Client: The target is poly(3-hydroxybutyrate) depolymerase from Hyphomicrobiales, with this sequence: MLVRIPAILFCVGLSLPATAAGMPCGGDTACVVEGGDYRIEMPGNSDVRGAYVFFHGYKGSAELQMRQHRDLVETAFAHHLAFVAVDGIDGSWSVPNAPSQDRDEFRFVSNVLDDLKTRYGFGAQNTVIGGFSLGASMAYYATCRMGNRVSAMVTFSGVFWDPLPVPSECVSGQPKAIHFHGRADRTFPLNGRAIGKSYHQGGAFRSVAVLREAAKCDITAGRKIVIDGIECDDVPGCQRGNSVLCIHDGGHEARANLLDAGLREVGFPE

The starting design is a 71-residue minibinder: MDEEFEKEMDEMDKVFEEFLKEHNLEGKFNPDDQEHFNALFDYMLEHFGKSGYSPMPIFFLLNDFFDYRGI

Folding the sequences together gives this model.
Amino acid sequence: MLVRIPAILFCVGLSLPATAAGMPCGGDTACVVEGGDYRIEMPGNSDVRGAYVFFHGYKGSAELQMRQHRDLVETAFAHHLAFVAVDGIDGSWSVPNAPSQDRDEFRFVSNVLDDLKTRYGFGAQNTVIGGFSLGASMAYYATCRMGNRVSAMVTFSGVFWDPLPVPSECVSGQPKAIHFHGRADRTFPLNGRAIGKSYHQGGAFRSVAVLREAAKCDITAGRKIVIDGIECDDVPGCQRGNSVLCIHDGGHEARANLLDAGLREVGFPE
Amino acid sequence: MDEEFEKEMDEMDKVFEEFLKEHNLEGKFNPDDQEHFNALFDYMLEHFGKSGYSPMPIFFLLNDFFDYRGI
């Protein structure tokens, strides 16, 4: 009499297998997509409700951001967000009207957003895009072209380059946004400037206005508000929330306390 | 201090002193003057562009250079 052992080994508590589309990544291991990579870290023992996707400044890197610039990373963690450091090519972003043309950044950023959705479930409802300096320029162009794929934009000290996109080039359904800019910024001056004969930086006011028009904001309902002692212009009545421009007395910078305020403003409080 | 950064700043300082002489701006250069800034940028681009430098690196190096010189 052969006793059949009931080999019902239910895999209780086993994690789901990785998708066939990607290798495991995160922490010290870069997440590779077509065109480049990103780094991601999760908050420790807190529930993760989304991601802050950050484009570094010129000469930065995803590795350097995660290793040395922990203040922004830890701020995102305090708001229950993963920090996603996107990696430029040779420390730069190939944005329109700027000199670098090393990658199709829109295709690359689209691939990053696809991978975040597939691996982690971060999509249009819980992905916040942002950046600093040239990386903020990258965030502006990415939001213009694919802002319907993110929940909000939180940016520092960088904007479009001239000639600015016309609002009709931006997708409908632009996210709520907050931009911080220093009155004393000499790298990306608040009102823009020429750089030699061939380049011109856009101004913060004009750049925000492009996205506000694309979002169909009620510019006549604009009001002054104060966020952490900073005077800001809040324009409500946009399709997906408000558009805020904050001008502080500092220079060319991104700070943890500004990211903290910005994440609260766009609906990701501690 | 980063040794690579100091080498870049020393190279830029040499070119900057040549620029000041050629443009009659010794003691007069103002990085916030649009005409001064653009003239220096174009001068640096011509000088370093022959070595494969693109305009974006030069733009950001100039801001670091001004801080390095205290101007």

Consultant: Every structure and binding effect discussed here is a computed prediction, and nothing has been measured.

Client: What happens with P55L/F60Q in the binder's third helix?

Consultant: The pair is computed to be unfavorable. Leucine replaces a rigid proline, and polar glutamine replaces an aromatic ring. Losing that hydrophobic ring may hurt, but neither design has a reliable placement on the target, and the two changes cannot be judged separately. The starting design remains the parent sequence.

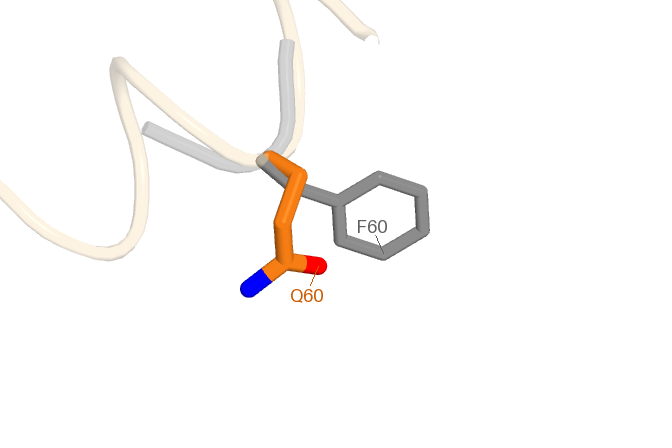
F60Q is shown with the old binder overlaid on the new pose, the old side chain gray and the new one orange; target residues, blue in close-ups, are too distant to appear. These views use one predicted model apiece and draw its polar contacts as dashes; the text goes by what most predictions agree on, which may be fewer bonds.

Client: And P55R/L61Q, in the same helix?

Consultant: This mutant is also computed to be unfavorable and is dropped. It trades nonpolar Pro55 and Leu61 for a charged and a polar side chain. Both mutants so far remove Pro55, which hints that proline suits the position, but no trustworthy contacts confirm that.

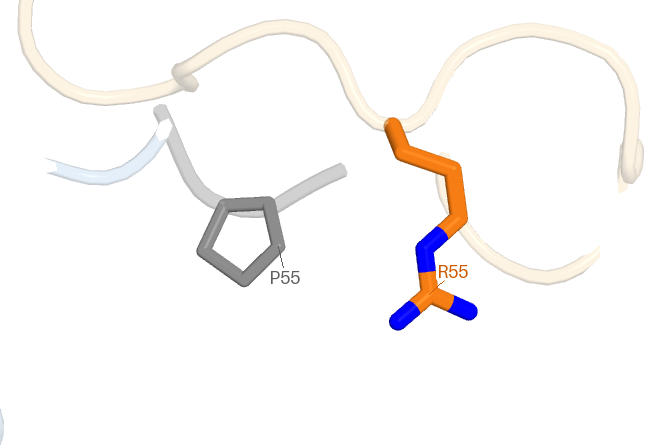
P55R is shown with the old binder overlaid on the new pose and no target residue nearby.

Client: What does E46A do in the second helix?

Consultant: Its computed effect is about neutral, so the parent sequence stays. Trimming the binder's acidic Glu46 to a methyl side chain leaves the binding geometry unresolved.

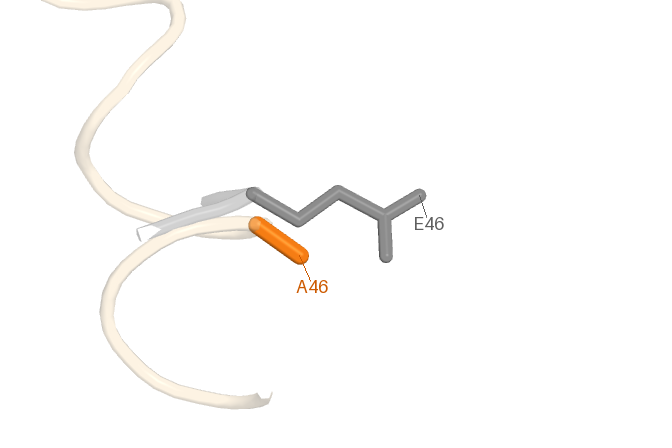
E46A is shown with no target residue close enough to draw.

Client: How about F37M?

Consultant: That change is computed to be unfavorable, and the binder keeps Phe37 in its second helix. Flexible methionine may be a poor substitute for a flat ring, though with both placements uncertain, this is only an inference.

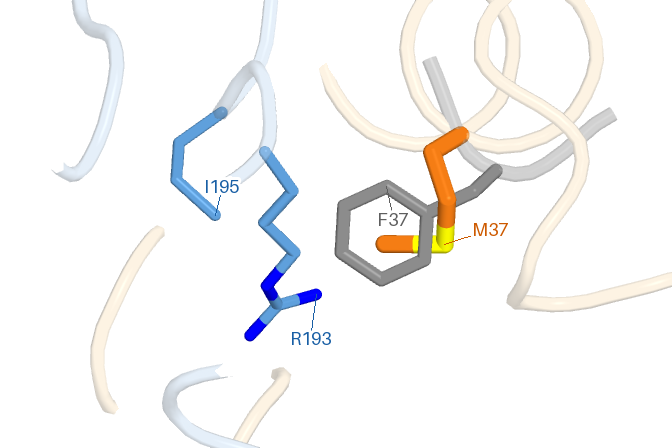
F37M is shown beside target Arg193 and Ile195.

Client: And D42N, further along that helix?

Consultant: It is computed to make little difference and is not kept. Asparagine retains the size of the binder's Asp42 while removing its charge. Neither version docks convincingly, so this says little about what the position prefers.

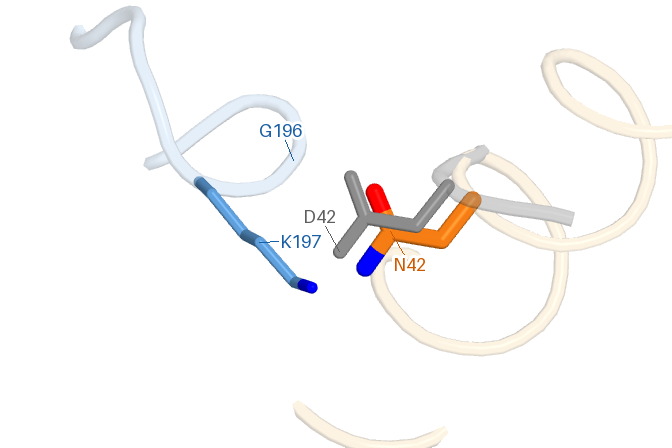
D42N is shown near target Gly196 and Lys197.

Client: What comes of D13S/P57K?

Consultant: Together they are computed to be strongly favorable, and this mutant becomes the parent sequence. The binder now has a credible placement. Yet its Ser13, in the first helix, makes no consistent target contact, and its Lys57, in the third, only grazes target Tyr58. Removing a proline may let the third helix form better, but neither change is isolated, and their own contacts do not explain so large a gain.

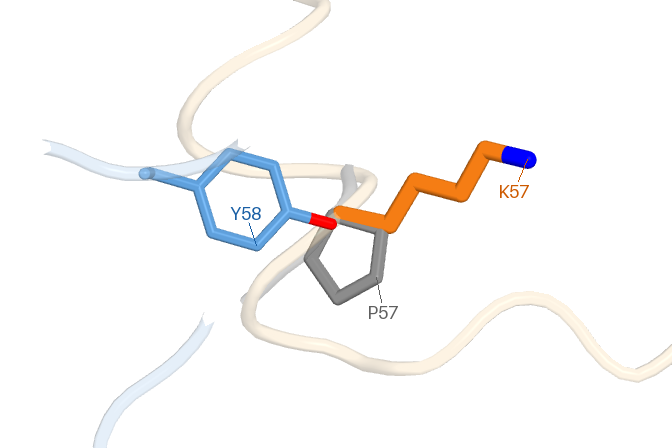
P57K is shown with target Tyr58.

Client: Back at position 42, what about D42E?

Consultant: Glutamate is computed to be favorable and is carried forward. Like Asp42, the binder's Glu42 rests against target Gly196 and Lys197 and hydrogen-bonds to the Lys197 backbone. With charge and partners unchanged, the extra methylene may allow that bond a more comfortable geometry. The earlier asparagine added no length, although it sat in a different parent sequence.

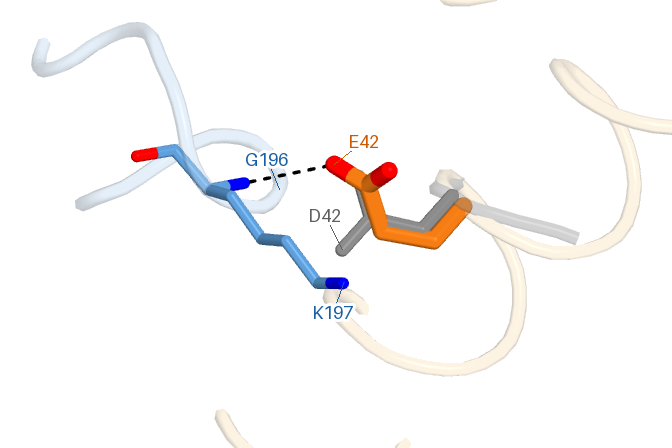
D42E is shown beside target Gly196 and Lys197.

Client: What is the effect of S54T?

Consultant: The computed outcome is essentially unchanged, so Ser54 stays. This binder loop position has no lasting contact with the target as serine or threonine, and the added methyl group apparently finds nothing to engage.

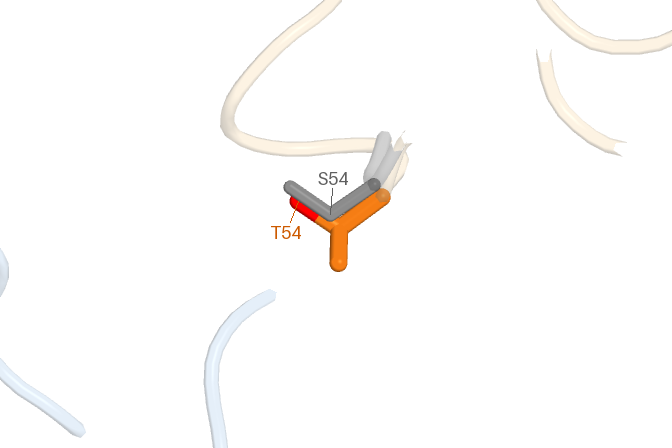
S54T is shown without any neighboring target residue.

Client: And N63I, in the third helix?

Consultant: This change is computed to be favorable and joins the parent sequence. The binder's residue lies against target Thr187 both before and after. Threonine carries a methyl group as well as a hydroxyl, so isoleucine plausibly offers it a better nonpolar surface than the asparagine amide does.

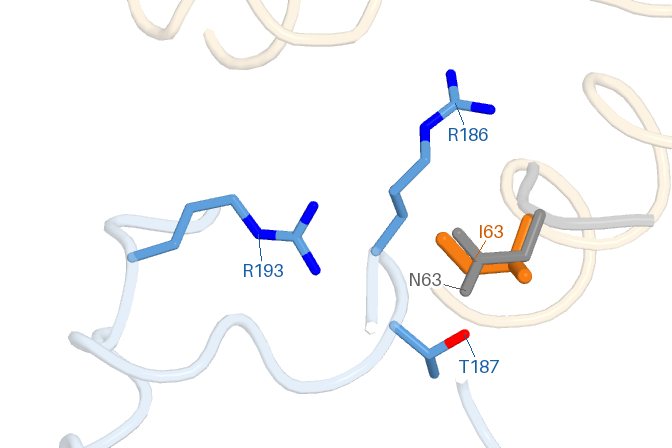
N63I is shown with target Arg186, Thr187 and Arg193.

Client: How does N30S fare?

Consultant: It is computed to be roughly neutral and is left out. Neither side chain at this binder loop position holds a contact with the target. Elsewhere, a backbone hydrogen bond from binder Ile71 to target Arg186 disappears, which suggests that this bond contributes little.

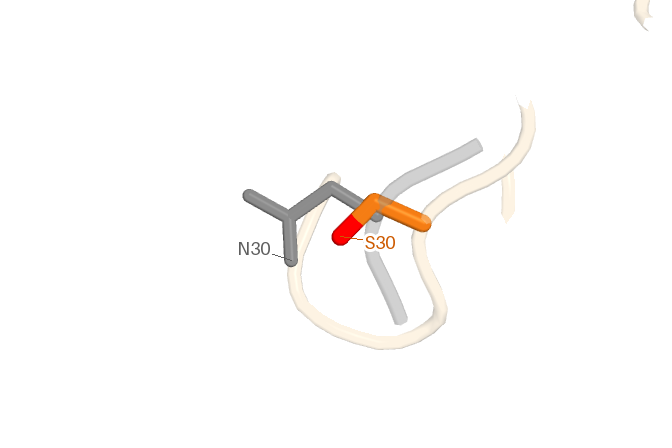
N30S is shown with no target residue in range.

Client: What about D32E, in the same loop?

Consultant: Neither a clear gain nor a clear loss is computed, so Asp32 remains. Both binder side chains form a salt bridge with target Arg186. The swap that helps at position 42 does little here, perhaps because a long, flexible arginine can meet a carboxylate at either reach.

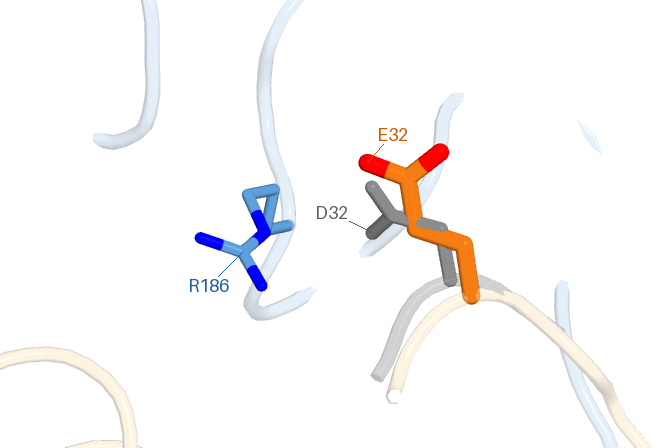
D32E is shown next to target Arg186.

Client: What does F41L do in the second helix?

Consultant: Leucine is computed to be strongly unfavorable, so the parent sequence keeps Phe41. The binder's ring covers both Ile195 and Gly196 of the target, whereas leucine touches only Ile195. Glycine has no side chain and leaves its backbone open to a broad, flat partner. Hydrophobicity alone therefore seems insufficient here without the ring's size and shape.

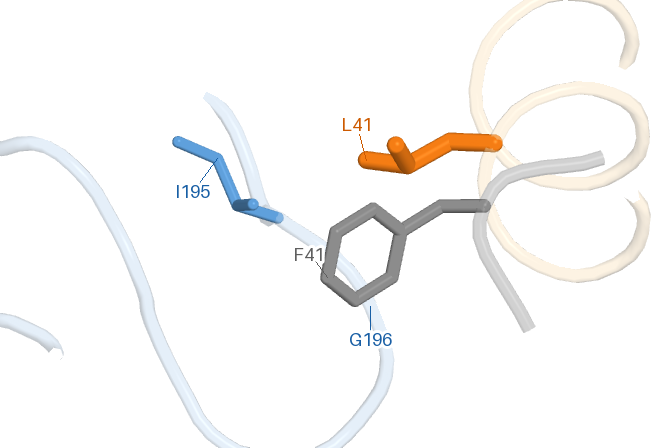
F41L is shown with target Ile195 and Gly196.

Client: And the pair F5H/Y68W?

Consultant: That mutant is computed to be about level with the parent sequence and is not adopted. Binder positions 5 and 68, in the first and third helices, make no persistent target contact with either the old or the new rings, which probably explains the tolerance.

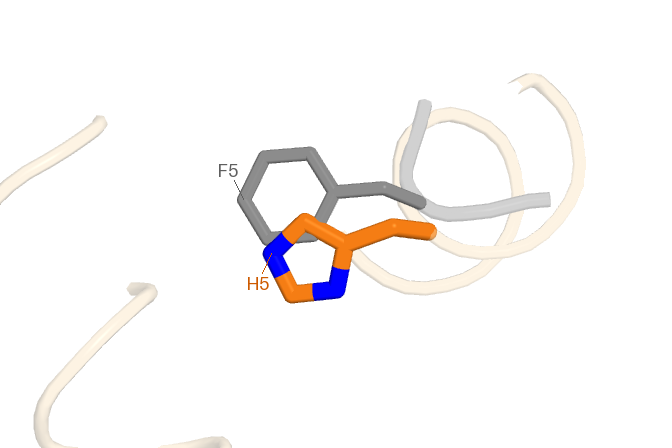
F5H is shown with no target residue near enough to include.

Client: What happens with F59I, in the third helix?

Consultant: The change is computed to be close to neutral, and Phe59 stays. The binder's phenylalanine touches target Thr187 and Ile195; isoleucine keeps Ile195 and exchanges Thr187 for Pro99. Binder Lys57 also gains a backbone hydrogen bond to target Tyr58. The new contacts may offset the lost one, a compensation that F41L lacks.

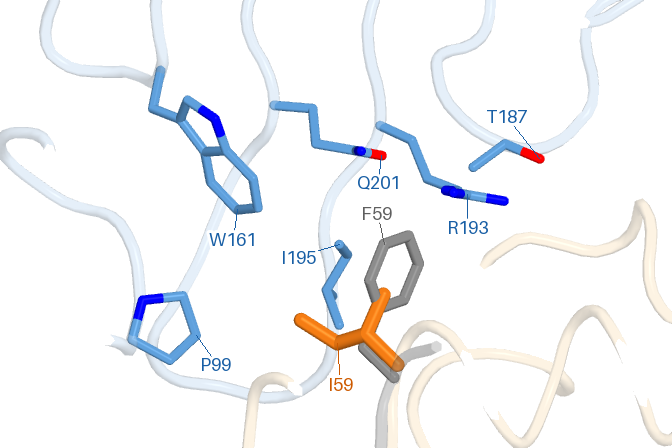
F59I is shown among target Pro99, Trp161, Thr187, Arg193, Ile195 and Gln201.

Client: How about N38L, in the second helix?

Consultant: It is computed to be unfavorable, so Asn38 is retained. The binder's asparagine sits against target Ala194 and Gly196 and hydrogen-bonds to the Gly196 backbone. Leucine still touches Gly196 but loses both the bond and the Ala194 contact. Although similar in size, it likely leaves a polar backbone group without its partner.

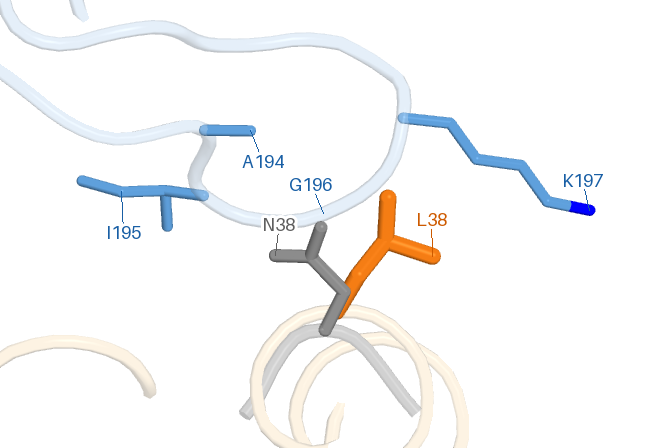
N38L is shown alongside target Ala194, Ile195, Gly196 and Lys197.

Client: Which design comes out best overall?

Consultant: The one carrying D13S/D42E/P57K/N63I is computed to be far more favorable than the start, with a confidently predicted interface. Its sequence is: MDEEFEKEMDEMSKVFEEFLKEHNLEGKFNPDDQEHFNALFEYMLEHFGKSGYSPMKIFFLLIDFFDYRGI

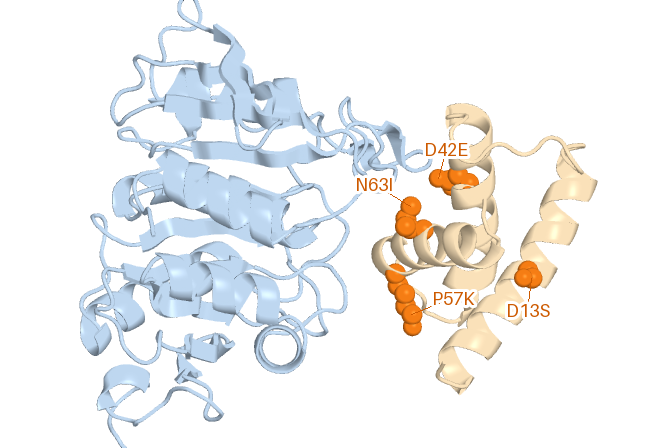
The whole final complex is shown with the target pale blue, the binder pale orange and the side chains that differ from the start as orange spheres.

Client: So what does this target want from a binder?

Consultant: The predictions favor a second helix that follows the target from Arg193 to Lys197, pairing aromatic packing with hydrogen bonds to the target's backbone. On the binder, that means a broad ring at Phe41, a hydrogen-bonding amide at Asn38, and glutamate in preference to aspartate at 42. Binder Phe37 adds packing against target Arg193 and Ile195, and binder Gln34 touches target Ala194. In the preceding loop, either acid at position 32 can pair with target Arg186.

From the third helix, they favor a largely nonpolar face. Binder Pro55 meets target Pro99 and Tyr199, while binder Met56 and Phe60 both lie against target Tyr58 and Leu134, though none of these three is changed on its own. Isoleucine is preferred over asparagine at binder position 63, and position 59 accepts phenylalanine or isoleucine. Ser13 and Lys57 are best kept together, since their separate effects are unknown.

The predictions argue against leucine at binder position 38 or 41 and, with less structural support, against methionine at 37 or the paired changes that remove Pro55. The substitutions at 5, 30, 46, 54 and 68, outside the modelled interface, bring no clear predicted benefit.